# Editing a minibinder against a Snodgrassella cytoplasmic protein

The target was a cytoplasmic protein from Snodgrassella, or possibly one domain of it.

Target sequence: MKYYFNYTNEQVYAFESAELAEKWVEENPDLNISLRELTEDEKDRHLHPEKYLPDAEKLALKRSGTFNLSRCQFLTMTELDLGKDKDALMAVVTENYQGKTLVKLRNYIRESQVFSLDNDELWQFLTVTLNVEPDKLFSMWEEAKSNY

Starting minibinder: MEEEYEEVREAEITVITDDGTEYVLPRFRVRVRRDDSGYYVAIEIYEDGKLLLIIWVKRRDLDTVLRELLRSLARR

A model of the two together, with the target as the first chain:
């Protein structure tokens, strides 16, 4: 595969050969494609984005890539690792949230059968309100998935 | 997941697969899937069952890139 940068849309294009890339550009003039071959550094960044992403993007990817917990796994984790059973969690939610966010988070914790770190309300609750560091939270989550 | 699934009017047939969406055009078949790294959405373009090219697109740019591509390819 040969890798190219398209100046027009700033995306990465890959072709089996330079000949195919030239043919594609010639046959699709209305797409207004302007290619240059990636440098070796740019190719490495494309193939291994985890090495080069800003911390916020790495965090977002890691959140979206985690397994979901069952309700039993989640509540077991919060009781064993945070010292907070369901009633203690709910008290913290009620004390620290209002309005739509309170309703969403309360009903999520109370009623959900599946818990995801990609849920923004849950993420903020665990990392900000309960002050669990993200790396610790990911470790707790994996432990819960495997063992609870 | 909902944001990855915008209907494109230029396709004659849209097929949903386990890992993406396939658009069937007169000459081409365009498959949209999440790539192995999880960072990008990959647009694969096939002609007669043969892969011609892959375009790696950030999710936020997918709608614009895909719509322009499908509009152009539908005329071919």
């Amino acid at each position: 595969m040969k890798y190219y940068f398209n100046y027009t849309n700033e995306q990465v294009y890959a072709f089996e050969s330079a000949e195919l890339a030239e043919k594609w550009v010639e046959e699709n003039p209305d797409l207004n494609i302007s290619l240059r071959e990636l440098t070796e550094d740019e190719k490495d960044r494309h193939l291994h984005p985890e090495k080069y992403l800003p911390d916020a993007e790495k965090l977002a990817l890691k959140r979206s890539g985690t397994f979901n917990l069952s309700r039993c796994q989640f509540l077991t984790m919060t009781e064993l690792d945070l010292g907070k059973d369901k009633d203690a969690l709910m008290a913290v939610v009620t004390e620290n949230y209002q309005g739509k966010t309170l309703v969403k988070l309360r009903n999520y914790i109370r009623e959900s059968q599946v818990f995801s770190l990609d849920n923004d309300e849950l993420w903020q609750f665990l990392t900000v309100t309960l002050n669990v560091e993200p790396d610790k939270l990911f470790s707790m989550w994996e432990e819960a998935k495997s063992n609870y | 997941m909902e944001e990855e699934y915008e209907e494109v009017r230029e396709a004659e047939i849209t097929v949903i697969t386990d890992d993406g969406t396939e658009y069937v055009l007169p000459r081409f078949r365009v498959r949209v899937r999440r790539d192995d790294s999880g960072y990008y959405v990959a647009i694969e373009i096939y002609e007669d069952g043969k892969l011609l090219l892959i375009i790696w697109v950030k999710r936020r740019d997918l709608d614009t890139v895909l719509r322009e591509l499908l509009r152009s390819l539908a005329r071919r």

All structures and binding effects described here were predicted by computer, and none was measured.

## Around the target's Q11–F15 strand, W24 and H46

Together, V57→E and R76→L made predicted binding far weaker. In the starting sequence, V57 lay in the binder's fifth strand against the target's Q11. R76, at the binder's C-terminus, formed hydrogen bonds to the target's N28 and the backbone of E27. The edited binder could not be placed reliably, so its contacts were unknown. Glutamate brought charge to a nonpolar position, while leucine could not reproduce arginine's side-chain hydrogen bonds. Either change might have been responsible, and both were dropped.

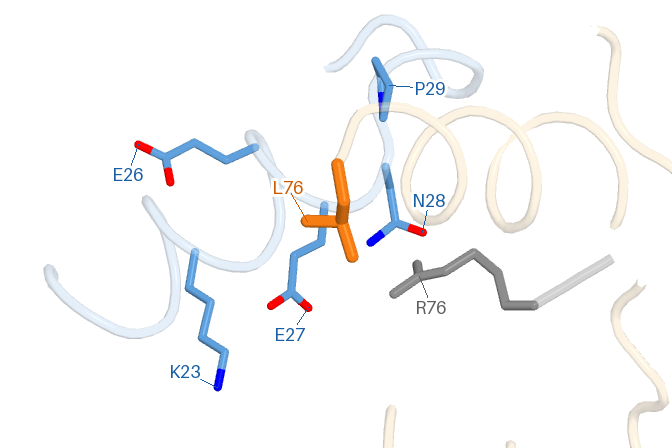
R76→L near the target's E27 and N28, with the variant laid onto the earlier pose, the old side chain in gray, the new one in orange and target residues in blue. Throughout, dashed lines are the polar contacts of just the one model drawn; a bond that most other predictions lack is treated as absent in the text.

With Y40→F, predicted binding stayed about level with the parent sequence. Y40, in a binder loop, rested against the target's helical residue H46, and phenylalanine did the same. The two side chains differ only by a hydroxyl group, which suggested that the ring was enough for this contact in the starting design. Y40 was retained.

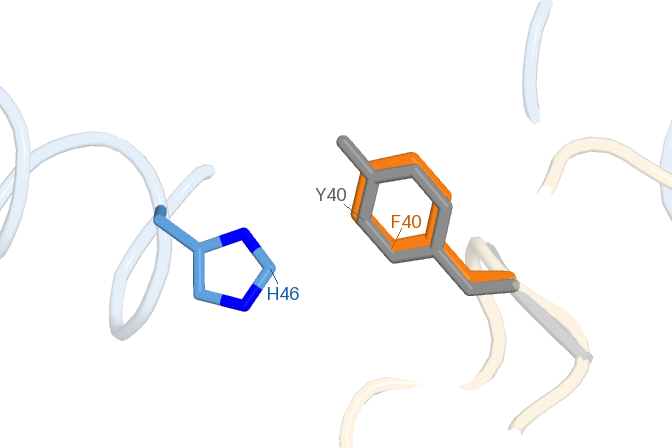
Y40→F beside the target's H46, with the old binder laid onto the new pose.

With L53→G and L73→F built in, the binder was modelled as a looser partner for the target. L53, in the fifth strand, had nestled against the target's Y13, F15 and W24, and L73 had reached the same W24 from the binder's second helix. No dependable pose emerged for the variant. Glycine removed a hydrophobic side chain from an aromatic patch and generally destabilizes strands, while phenylalanine might have crowded W24. Their effects could not be separated, and neither edit was kept.

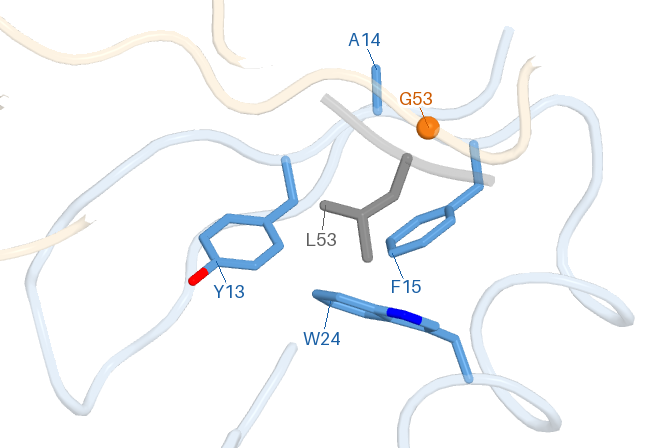
L53→G among the target's Y13, F15 and W24.

Swapped into the parent sequence, L53→F did not appreciably alter predicted binding. Phenylalanine touched the target's Y13, F15 and W24 just as leucine had, so the patch appeared to accept either large hydrophobic side chain. Nearby, the binder's I45 lost contact with W24, and hydrogen bonds disappeared from its S72 to the target's D30 and from its R76 to the target's E27 backbone. The ring may have fitted at some cost to its neighbours. L53 stayed.

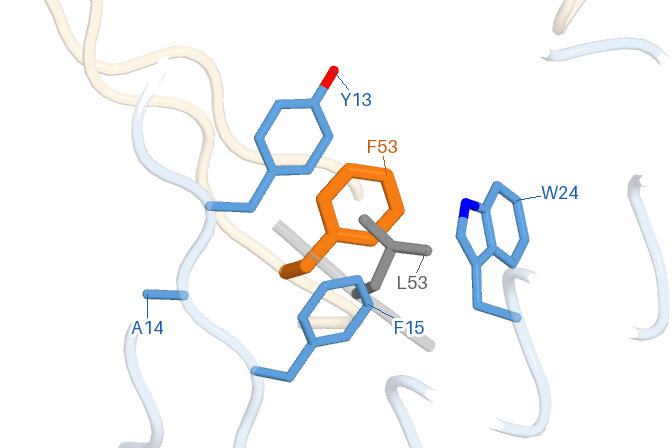
L53→F with the target's Y13, F15 and W24.

The next design examined V57→S, which diminished predicted binding. Valine had leaned on the target's Q11, whereas the serine variant had no trustworthy placement. Serine can hydrogen-bond with glutamine in principle, but nothing here showed that it did. One possible reading was that this strand position preferred a nonpolar side chain, which would also fit the earlier design containing glutamate. The edit was discarded.

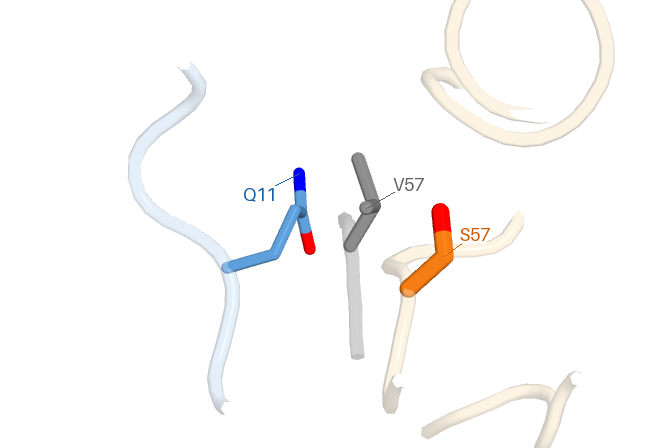
V57→S next to the target's Q11.

W56→H made predicted binding far stronger. Tryptophan, in the binder's fifth strand, had spread across the target's Y3, V12, A14 and H46 while its backbone hydrogen-bonded to that of V12. Histidine preserved the backbone pairing, confined its packing to H46 and formed a hydrogen bond with that residue. New hydrogen bonds also joined the binder's Y40 to the target's H46, and the binder's K58 backbone to the target's Q11. A smaller ring with a polar group may have let the surrounding binder settle more comfortably, even though it covered less of the target. This design became the parent sequence.

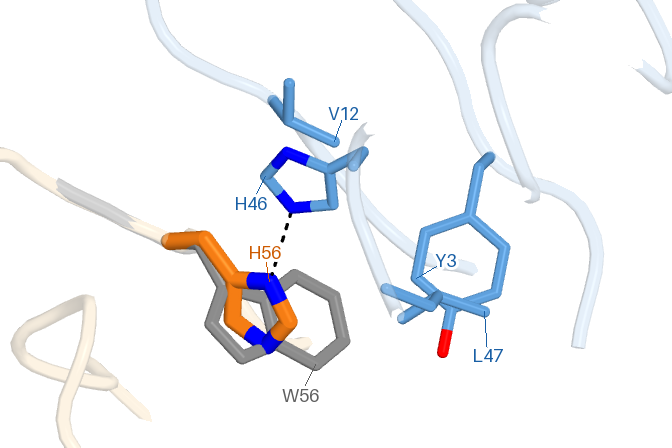
W56→H near the target's Y3, V12 and H46, with the old binder laid onto the new pose.

Relative to the new parent sequence, V57→A left predicted binding essentially unchanged. Alanine only grazed the target's Q11, but the binder's V65, in the second helix, now made contact with that glutamine. Valine's full bulk therefore seemed dispensable. Polarity was a likelier explanation than size for the serine result, although the two edits were made in different parents. V57 remained.

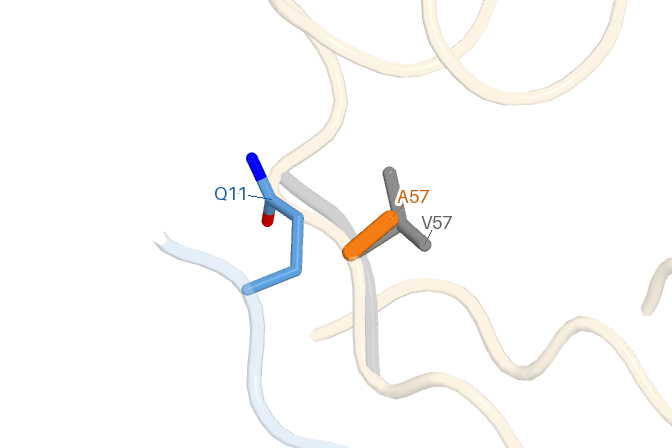
V57→A beside the target's Q11.

## Around the target's L61–N68 segment

Once V41→L was introduced, the binder was predicted to be a tighter partner. Valine, in the fourth strand, had touched only the target's F67, while leucine also reached G65 and T66. The binder's R34 gained a hydrogen bond to the G65 backbone, and its V65 met the target's Q11. In exchange, the binder's Y40 left the target's L61, its R59 left G65, and its K58 lost the backbone hydrogen bond to Q11. The longer hydrophobic side chain probably filled the space better where this target helix gives way to a loop. L41 was carried forward.

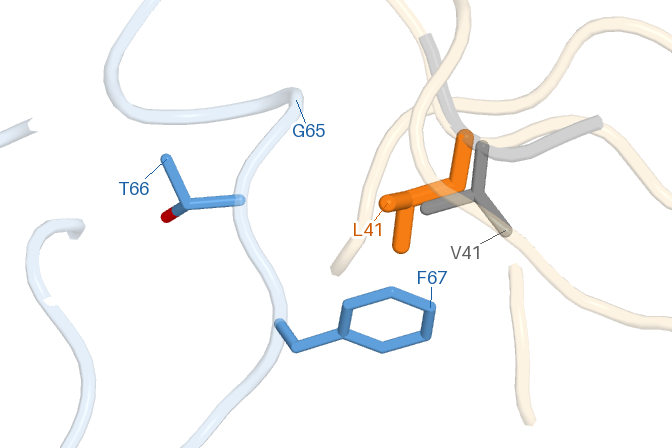
V41→L against the target's G65, T66 and F67.

Placed in that parent sequence, R59→M severely impaired predicted binding. R59, in the binder's second helix, had lain against the target's N68 and hydrogen-bonded to it, while its backbone paired with that of the target's S64. The methionine variant could not be positioned with confidence. Methionine offers a long, flexible side chain but lacks arginine's charge and hydrogen-bond donors, so the site seemed to need polar chemistry as well as reach. R59 was kept.

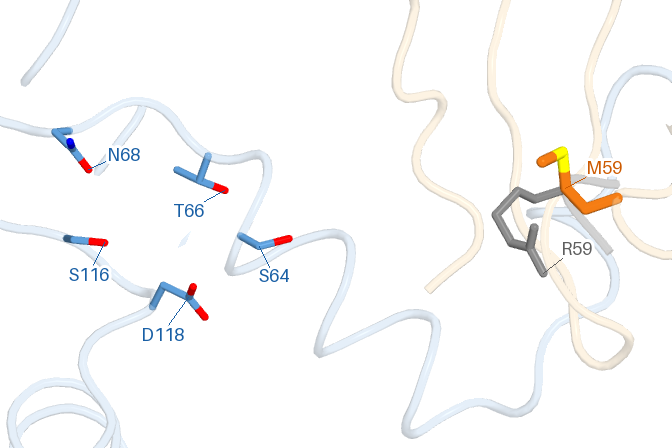
R59→M near the target's S64, T66 and N68.

K58→Y and D61→G were examined together, and predicted binding was reduced. The binder's K58, in the loop after the fifth strand, had touched the target's S64, and tyrosine extended that contact to the target's L61. The binder's helical D61 had hydrogen-bonded to the target's Q11, but glycine made no lasting contact, and the binder's V65 also left Q11. Losing those contacts, or loosening the helix with glycine, might have outweighed the added packing. Tyrosine could not be cleared either, and both edits were set aside.

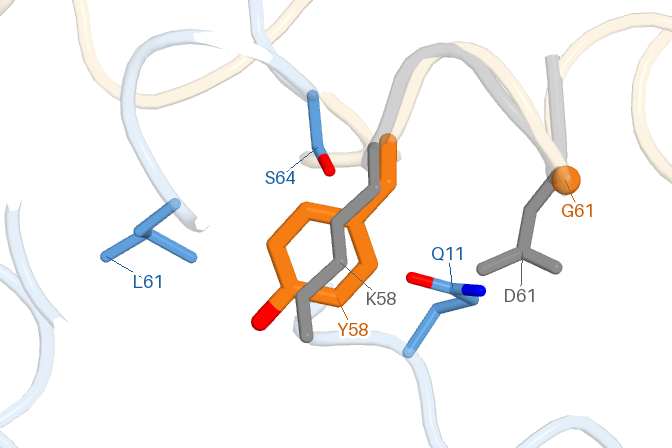
K58→Y and D61→G with the target's Q11, L61 and S64.

R34→N made computed binding weaker. From the binder's third strand, arginine had hydrogen-bonded to the target's G65 backbone and formed a salt bridge with E142. Asparagine kept the bond to G65 and touched F67, but the salt bridge was gone, and the binder's L41 lost contact with T66. A short, neutral amide apparently could not replace a long, positive side chain facing this acidic residue. The parent sequence kept R34.

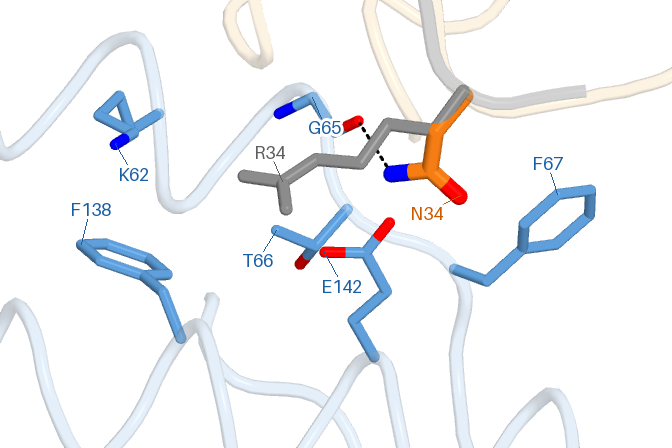
R34→N among the target's G65, T66, F67 and E142.

## The binder's loops

With Y40→K, predicted binding deteriorated sharply. In this parent sequence, Y40 lay against the target's H46 and hydrogen-bonded to both its side chain and its backbone. Lysine still touched H46 and hydrogen-bonded to it, but lost the backbone bond. Elsewhere the binder's H56–H46 and R34–G65 hydrogen bonds to the target disappeared, as did its V65 contact with Q11. New contacts from the binder's S37, H56 and R59 to the target's P49, V12 and S64, respectively, did not compensate. Since phenylalanine had been tolerated earlier, the position appeared to prefer a neutral aromatic ring to a flexible, charged chain. The edit was rejected.

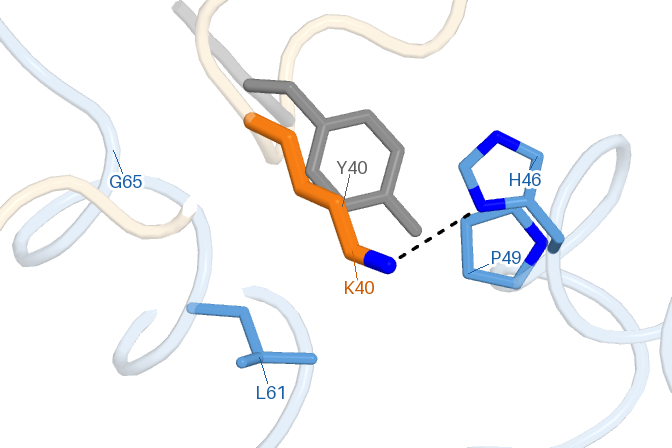
Y40→K near the target's H46, P49 and L61.

Carrying D19→N and K58→R, the binder was expected to hold the target more tightly. Binder position 19, in a loop, made no persistent target contact as either residue, and arginine at 58 rested against the target's S64 as lysine had. The gains lay elsewhere: the binder's D61 now packed against the target's Q11, and its R76 formed a salt bridge with the target's D30. Contacts at the edited positions did not explain the improvement, and neither edit could be credited alone. Both entered the parent sequence.

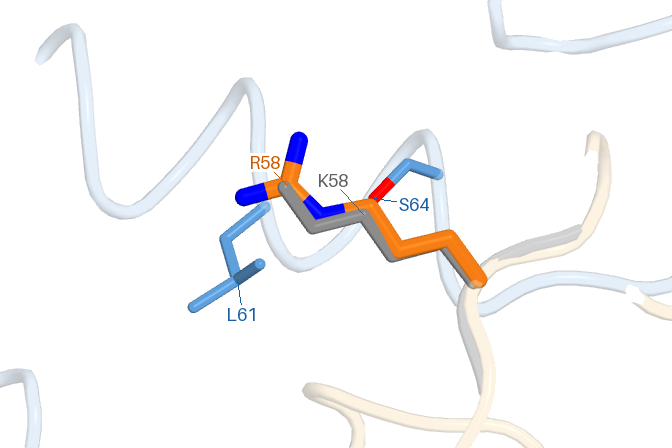
K58→R beside the target's L61 and S64.

Added to that parent sequence, E2→L and Y39→F had little effect on predicted binding. Position 2, at the binder's N-terminus, had no stable target contact before or after. The loop residue Y39 sat against the target's P49, K58, L61 and K62, and phenylalanine preserved all of these contacts. The ring probably did the work, lying against proline, leucine and the hydrocarbon stems of the lysines with little need for a hydroxyl. Neither edit was adopted.

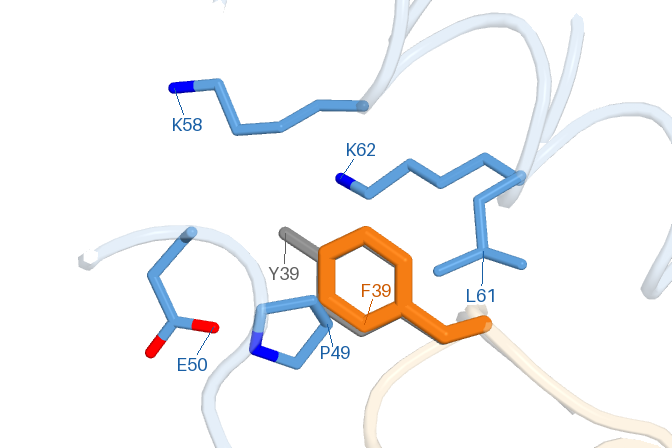
Y39→F among the target's P49, K58, L61 and K62.

## The binder's fifth strand and second helix

H56→Y was examined next, and predicted binding was largely unaffected. Tyrosine kept the backbone pairing with the target's V12 and the contact with H46, and it added packing against Y3 and V12. Histidine's hydrogen bond to H46 was lost, along with the contact between the binder's E68 and the target's L31. That hydrogen bond was thus apparently replaceable, perhaps by the extra packing. Histidine's earlier advantage over tryptophan may have owed more to its having a single ring, as tyrosine does. H56 stayed.

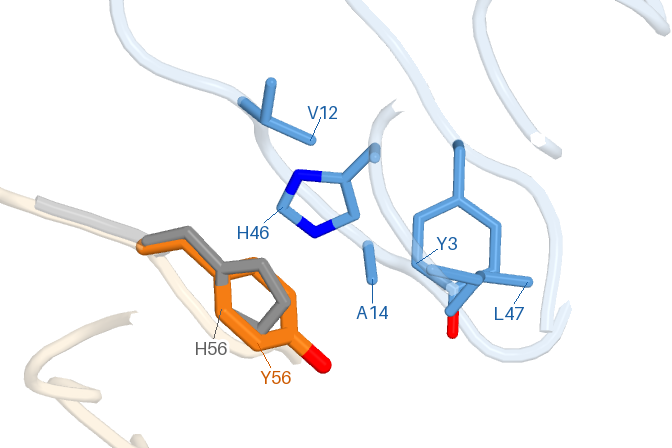
H56→Y with the target's Y3, V12 and H46.

H56→W combined with S72→E made predicted binding weaker. Tryptophan again covered the target's Y3, V12, A14 and H46 and kept the backbone pairing, but the hydrogen bonds to H46 from binder positions 56 and 40 were lost. In the second helix, S72 had hydrogen-bonded to the target's D30. Glutamate kept serine's contact with the target's L31 but placed a negative charge near that aspartate.

Elsewhere, the binder's N19, T21 and I55 gained contacts with the target's K145, F67 and Q11, respectively. Its D18 lost a backbone hydrogen bond to the target's S146, and its D61 no longer packed against Q11. Tryptophan had already fared worse than histidine, and charge repulsion might have added to the cost, but the share of each was unknown. Both edits were dropped.

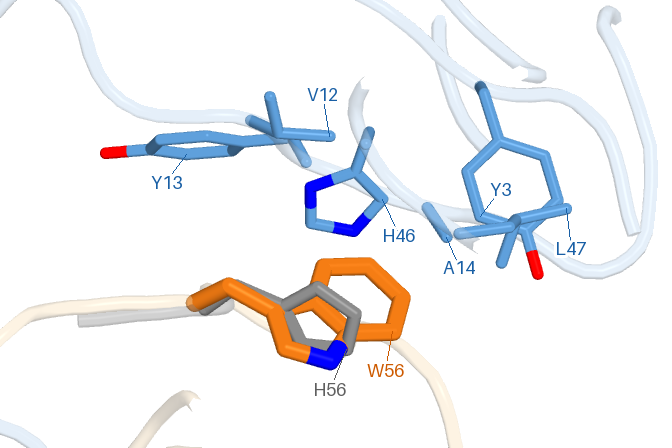
H56→W near the target's Y3, V12, A14 and H46.

## The interface as a whole

The best design carried D19→N, V41→L, W56→H and K58→R. It was predicted to bind far better than the starting sequence, and its interface was modelled with confidence.

Final sequence: MEEEYEEVREAEITVITDNGTEYVLPRFRVRVRRDDSGYYLAIEIYEDGKLLLIIHVRRRDLDTVLRELLRSLARR

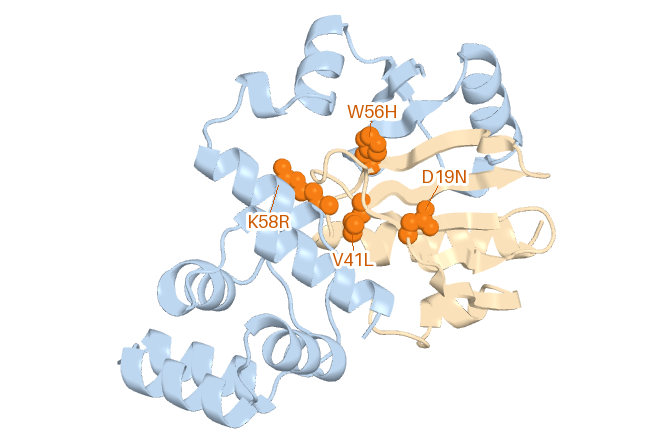
The whole final complex, with the target in pale blue, the binder in pale orange and the side chains that differ from the start as orange spheres.

The predictions favored a binder strand that paired with the target's V12 and A14 backbone through positions 56 and 54. Along it, they favored histidine or tyrosine over tryptophan at 56, valine or alanine at 57, and leucine or phenylalanine at 53, facing the target's Y13, F15 and W24. The binder's F28, I45, L52 and L73 also surrounded W24, though none was tested alone.

Around the target's H46 and its L61–N68 segment, the predictions favored aromatic rings at binder positions 39 and 40, leucine at 41, and arginine at 34 and 59. R34 was preferred to asparagine, although its salt bridge to E142 was absent from the final model. R58 and N19 were supported only as a pair. The binder's D61 hydrogen-bonded to the target's Q11, and its S72, R75 and R76 met the target's D30 with polar or positive groups.

The clearest changes to avoid, by these predictions, were lysine at binder position 40, methionine at 59, asparagine at 34, serine at 57 and tryptophan at 56. Glycine at 53 or 61, glutamate at 57 or 72, tyrosine at 58, phenylalanine at 73 and leucine at 76 appeared only in paired edits with weaker predicted binding, so each remained suspect without being individually ruled out.